Mutating a minibinder against a Thermogemmatispora SWIM-type domain

A lone tyrosine stands out in the binding site of this SWIM-type domain-containing protein from Thermogemmatispora, among leucine-rich strands and neighboring helices. All structures and binding outcomes described here were computed, and none came from an assay.

Target sequence: MQDEQLQRKQMKAANYAQQPERFTLLEIKLQMRSTHGVRLISYAEGDWHCTCDFYRERGTCSHIMAAEQLLGPLVPLPTDTMPREEHHDPER

Starting 65-residue binder: QLPKDYDAAIHVRGRLFDDDGEMEIYISFYFSKNGVYIEADSELAYEIGKAFAKRFPELAKAIAQ

Co-folded model of the target and the binder:
Amino acid sequence: MQDEQLQRKQMKAANYAQQPERFTLLEIKLQMRSTHGVRLISYAEGDWHCTCDFYRERGTCSHIMAAEQLLGPLVPLPTDTMPREEHHDPER
Amino acid sequence: QLPKDYDAAIHVRGRLFDDDGEMEIYISFYFSKNGVYIEADSELAYEIGKAFAKRFPELAKAIAQ
Repeated sequence: MQDEQLQRKQMKAANYAQQPERFTLLEIKLQMRSTHGVRLISYAEGDWHCTCDFYRERGTCSHIMAAEQLLGPLVPLPTDTMPREEHHDPER
Repeated sequence: QLPKDYDAAIHVRGRLFDDDGEMEIYISFYFSKNGVYIEADSELAYEIGKAFAKRFPELAKAIAQ
């Protein structure tokens, strides 16, 4: 019984992992240790921010671009192709 | 926020559209020279985090540039 429940959860998770459209990114905080301390990149409510100088000058940066590529299905992108048939901590 | 033993962290709050309704999930990833450590608030969130973790070495490199 417990084995079956666990297996079901694992299979569900694996399936959802292949369906990024099921996951909506509400907030992300990235912390990276650098020579100037911890660098922070954040996303909330459709807006990205970064503490780096390039972001301050240009309104985007390589940090944000990498984040978008890796988390792309969770972030609004200009291109959104809907190919799949079933696509198309917290508190709890 | 970033413990000294870790080089980077990623904290994610998201909404998951489960077949039975939507729920919030929280997933944290901590990166060190020993690998990535994942905390999550449910088994489902943890397994989703494992799938996302495959992409985080590339993200860590891009952030560190």

The binder's first strand paired with the target backbone between R22 and R33, while its helix lay against the target's helices. Each step mutated the incumbent, the best design up to that point. Mutations always refer to the binder.

Step 1 introduced R13Q+D41F. Strand residue R13 had formed a salt bridge with target E27 and packed against target L26, while loop residue D41 had no stable contact. The modeled pair appeared to leave binding unaffected. Glutamine lost the bridge but kept the backbone hydrogen bonds, and phenylalanine found no partner, suggesting that the charge pair was dispensable.

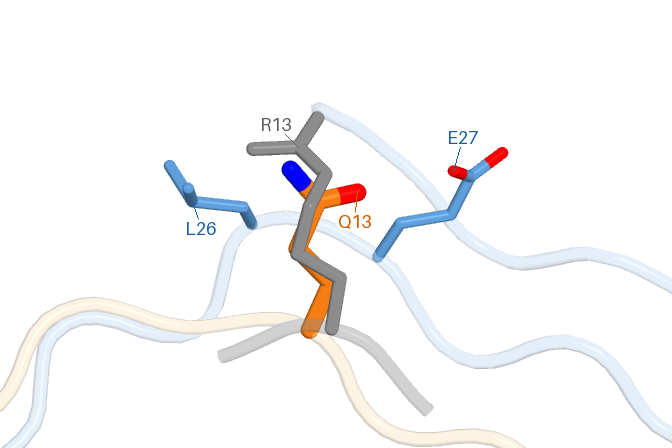
R13Q beside target L26 and E27, with the old side chain gray, the new one orange and target residues blue. In every panel, a dashed line is a polar contact in that particular model; some don't hold up in repeat predictions, and the text doesn't count them.

Step 2 made F52V+A60T+I63V+A64T in the helix. F52 had rested on target F23 and L74, and I63 on target L30 and M32; the alanines made little or no contact. The set was predicted to be neutral for binding. V52 retained only target L74, and the other three had no lasting contacts. The lost packing did not explain the unchanged outcome.

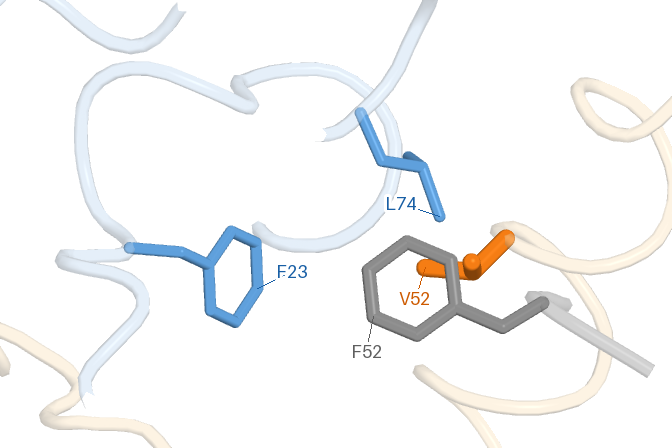
F52V with target F23 and L74.

Step 3 combined D19A+E43T+E47Q+L59M. Loop residue D19 had bonded to target Y16 and R22, while helix residues E43, E47 and L59 touched target L6, A13 and L70, respectively. The variant showed unchanged predicted binding. A19 gave up the salt bridge and M59 lost its contact, but T43 reached target K9, and Q47 target K9 and Q10. Gains may have offset losses.

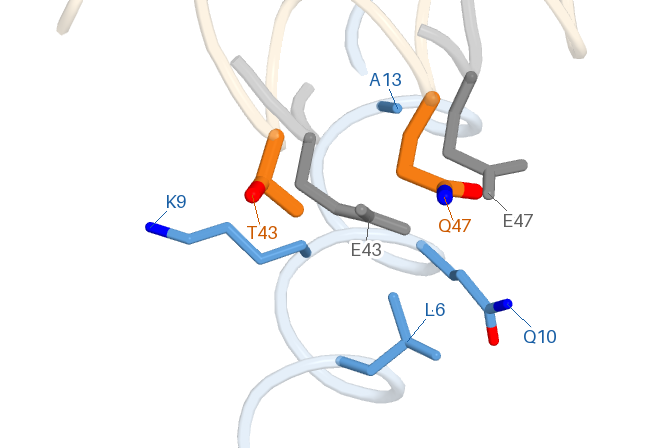
E47Q and E43T near target L6, K9, Q10 and A13.

Step 4 tested L2V+D41L+S42V+E43P. Near the binder's N-terminus, L2 had packed against target Q31, R33 and V38; E43 touched target L6, and D41 and S42 had no steady partners. The computed effect was neutral. None of the new residues engaged the target, but binder Y6 gained hydrogen bonds to target Q31 and R33, possibly compensating.

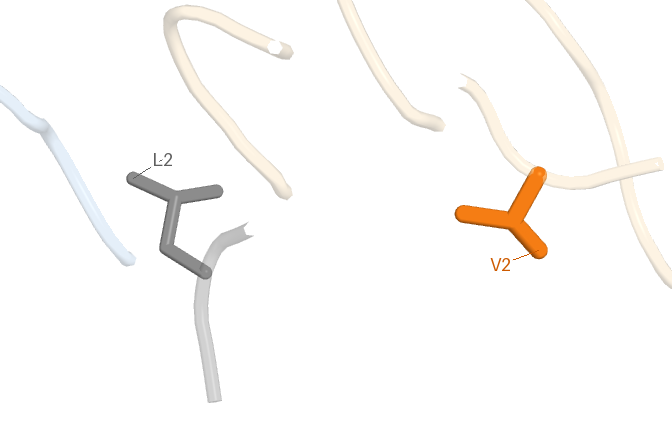
L2V, with the old binder laid onto the new pose and no target residue close enough to draw.

Step 5 placed A51F+A60V in the helix, where A51 had only grazed target A17 and A60 had no stable contact. This design outperformed the incumbent in predicted binding and replaced it. F51 covered target A13, A14 and A17, whereas V60 merely brushed target M32. Alanines leave room on a helix surface for a large ring, so F51 was the likelier contributor, although it was not tested alone.

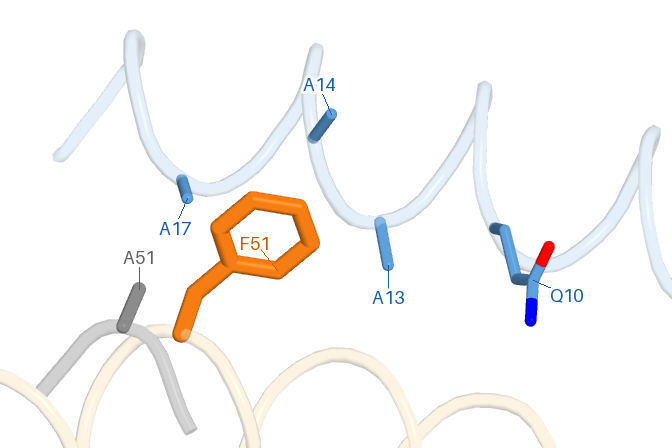
A51F against target Q10, A13, A14 and A17.

Step 6 applied A8R+D18E+E24K+F51H. Strand residues A8 and E24 had touched target M32 and L26, respectively, loop residue D18 had bonded to target K12 and Y16, and F51 covered the alanine patch. In the model, binding appeared unaffected. R8 still touched target M32, E18 kept the salt bridge but not the tyrosine hydrogen bond, and K24 disengaged. H51 covered the same alanines, suggesting that another flat ring could serve.

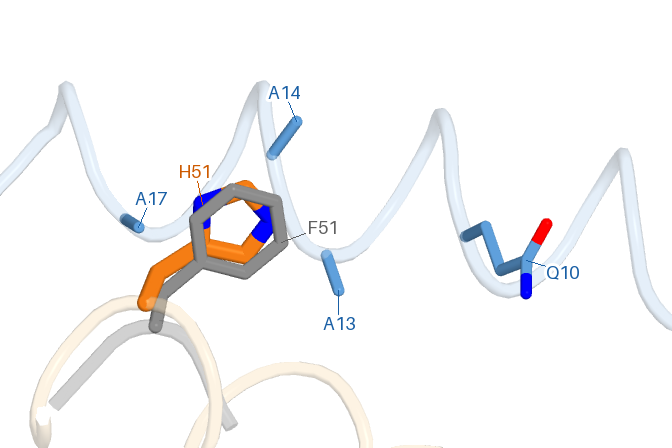
F51H beside target Q10, A13, A14 and A17.

Step 7 made D7E+E47L. D7 had paired through its backbone with target R33, and E47 now rested on target Q10. The mutations were neutral for predicted binding. E7 preserved the pairing, which needs no particular side chain, and L47 touched target K9 and Q10, polar neighbors that probably offered leucine little burial.

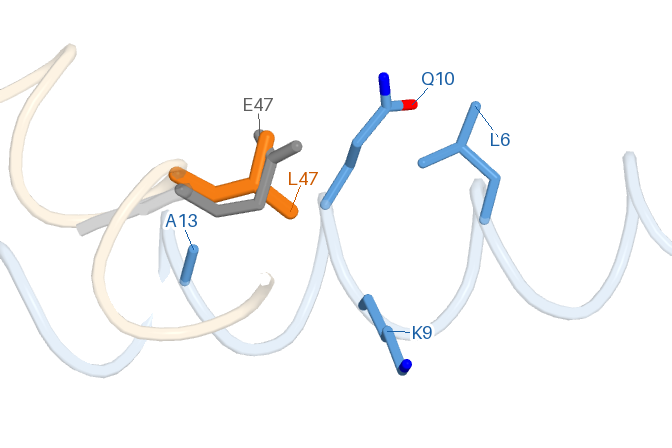
E47L near target L6, K9, Q10 and A13.

Step 8 introduced A9G+E47R+F56E+E58K. Strand residue A9 had paired with target Q31; in the helix, E47 touched target Q10, F56 packed against target L71 and L74, and E58 skimmed target L70. The variant showed reduced predicted binding, and its pose shifted. G9 kept its pairing and R47 touched target Q10 and A13, but E56 and K58 made no stable contact, and strand packing on target I28 and M32 disappeared. Putting a charge in place of a ring beside leucines was a plausible cause, though glycine may also have loosened the strand.

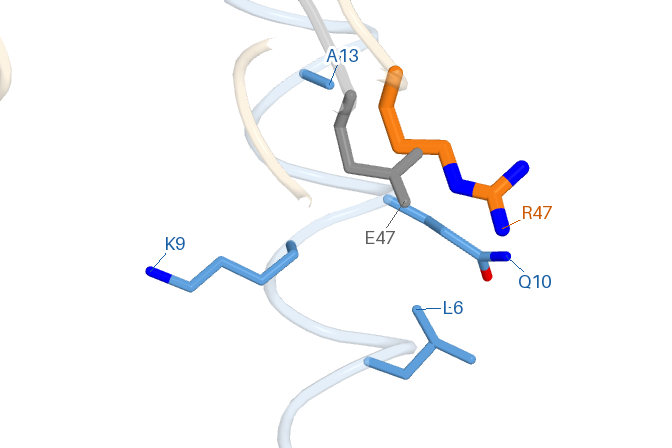
E47R near target L6, K9, Q10 and A13.

Step 9 tested R15H+D19H+L59I+A62L. R15 had paired with target T24 and lain on target L26, and D19 bonded to target Y16 and R22. L59 now sat among target L30, A67, L70 and L71, with A62 just reaching L70. The predicted effect was neutral. H15 kept its contacts, H19 lost the salt bridge, I59 retained only target L70 and L71, and L62 settled on target L70. Nonpolar cover of those leucines may have sufficed.

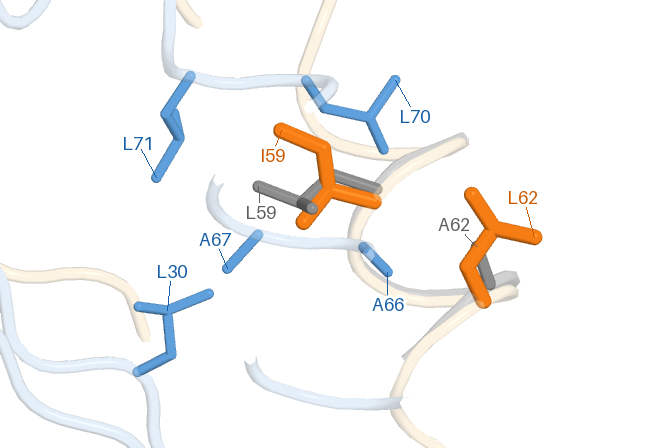
L59I and A62L with target L30, A66, A67, L70 and L71.

Step 10 made K4Q+A64K. Loop residue K4 had scarcely reached target R33, and A64, at the helix end, touched target M32. The design matched the incumbent in predicted binding. Both contacts persisted, consistent with peripheral positions that accept polar side chains.

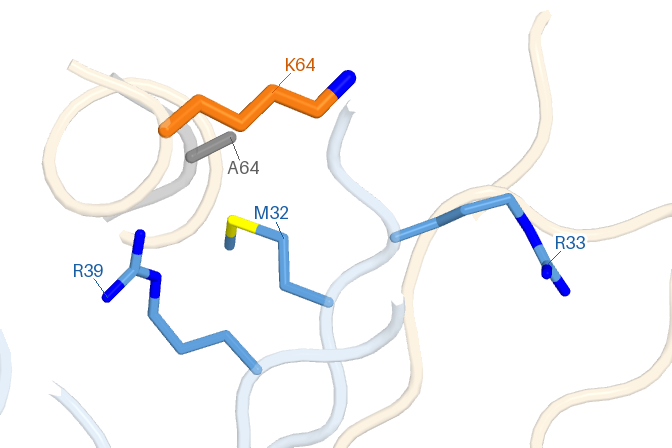
A64K near target M32, R33 and R39.

Step 11 paired G14Q+F51A. Strand residue G14 had grazed target T24 and L26, while F51 covered the alanine patch. Modeled binding appeared unaffected. A51 largely vacated the patch, but Q14 packed against target F23, T24 and L25. Filling the space beside the glycine may have balanced the loss, or the ring may have mattered less than step 5 implied.

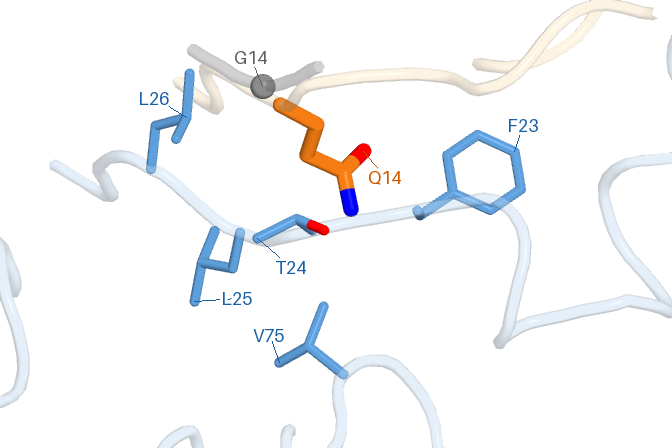
G14Q with target F23, T24, L25, L26 and V75.

Step 12 combined L2A+A8I+A9Y+E43L. L2 had packed against target Q31, R33 and V38, A8 touched target M32, A9 paired with target Q31, and E43 brushed target K9. The set was computed to be neutral for binding. A2 disengaged, I8 stayed on target M32, Y9 added packing on target Q31, and L43 reached target L6 and K9. As in step 4, binder L2 seemed replaceable.

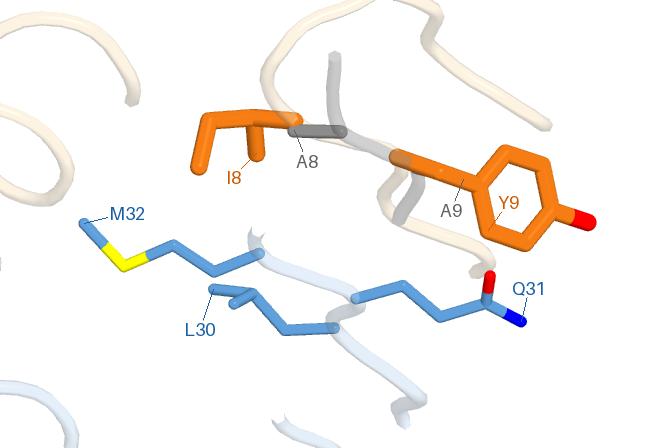
A9Y and A8I beside target L30, Q31 and M32.

Step 13 put R15E+L16V in the strand. R15 had contacted target T24 and L26, and L16 had packed against target Y16 and R22. The variant showed unchanged predicted binding. E15 kept the same contacts despite the charge reversal, and V16 added target F23. Position 15 probably contributed mainly through its backbone.

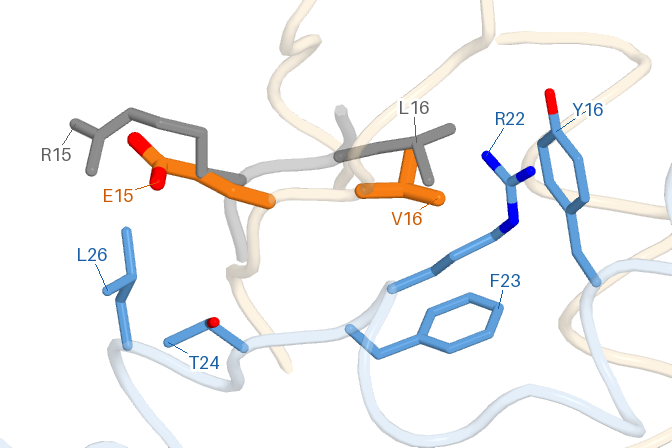
R15E and L16V with target Y16, R22, F23, T24 and L26.

Step 14 introduced A9L+H11D+G14L+I63V. A9 had paired with target Q31, H11 contacted target K29 and Q31, G14 grazed target T24 and L26, and I63 now packed against target L30, M32, I41 and H63. The predicted effect was favorable, and this design became the incumbent. L9 and D11 kept only backbone pairing, while L14 packed against target L25. V63 lost target L30, but its backbone and that of binder A64 gained hydrogen bonds to target R39. The new leucine contact and an anchored helix end could both have helped; neither was isolated, and I63V had brought no such bonds in step 2.

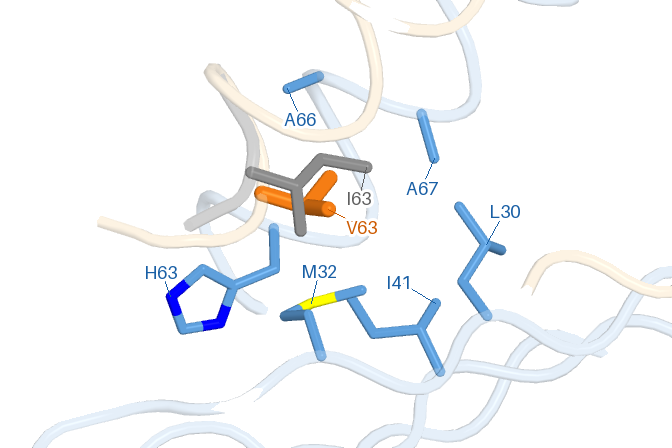
I63V among target L30, M32, I41, H63, A66 and A67.

Step 15 made F51H+A62D. F51 had covered the alanine patch, and A62 lightly touched target A66 and L70. The design underperformed the incumbent in predicted binding. H51 kept the patch, but D62 found no partner, and the helix end lost its bonds to target R39 and its packing on target I41. Since histidine was tolerated in step 6, a charge beside nonpolar residues was the likelier cause.

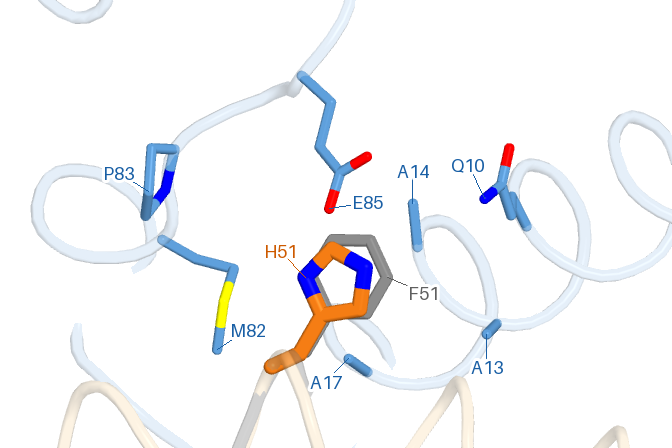
F51H with target Q10, A13, A14, A17, M82, P83 and E85.

Step 16 tested I10Q+V12W+F17Y+E47I. In the strand, I10 had packed against target I28 and L30, V12 against target I28, and F17 had bonded to target R22; E47 touched target Q10. The modeled set appeared to impair binding. Y17 preserved its contacts, I47 added target A13, and W12 added target L25 and L71. However, binder Q10 lost target I28, and V63 lost target R39 and H63. A polar amide or a bulky indole may have fitted poorly against this nonpolar surface.

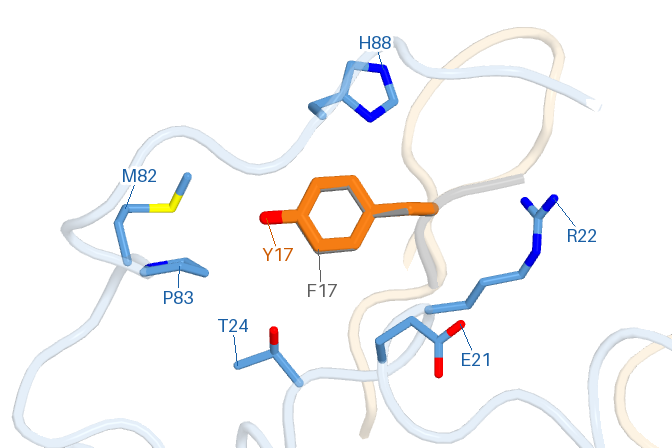
F17Y near target E21, R22, T24, M82, P83 and H88, with the old binder laid onto the new pose.

The best design came from step 14 and carried A51F+A60V together with A9L+H11D+G14L+I63V. Its predicted binding was far better than that of the start, with a confidently modeled interface.

Final binder: QLPKDYDALIDVRLRLFDDDGEMEIYISFYFSKNGVYIEADSELAYEIGKFFAKRFPELVKAVAQ

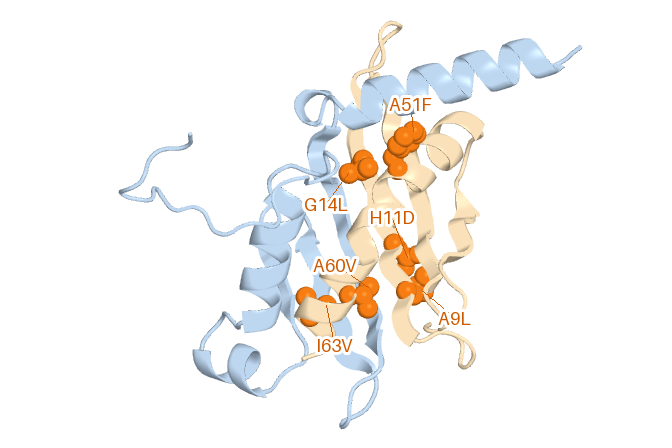
The final complex, with the target pale blue, the binder pale orange and side chains that differ from the start as orange spheres.

Overall, the predictions favored a binder strand, positions 7 to 17, paired along target R22 to R33 and backed by nonpolar packing. They favored moderately sized aliphatic residues at binder positions 10 and 12 against target I28, a side chain at 14 reaching target L25, and a ring at 51 over the alanine patch. Hydrophobic residues at 56, 59 and 63 suited the surface formed by target L71, L70 and M32, with the helix end bonded to target R39. Salt bridges from binder positions 13 and 19 appeared optional. The features to avoid, each inferred from combined mutations, were acidic residues at 56 or 62, glycine at 9, and a polar residue at 10 alongside a bulky one at 12.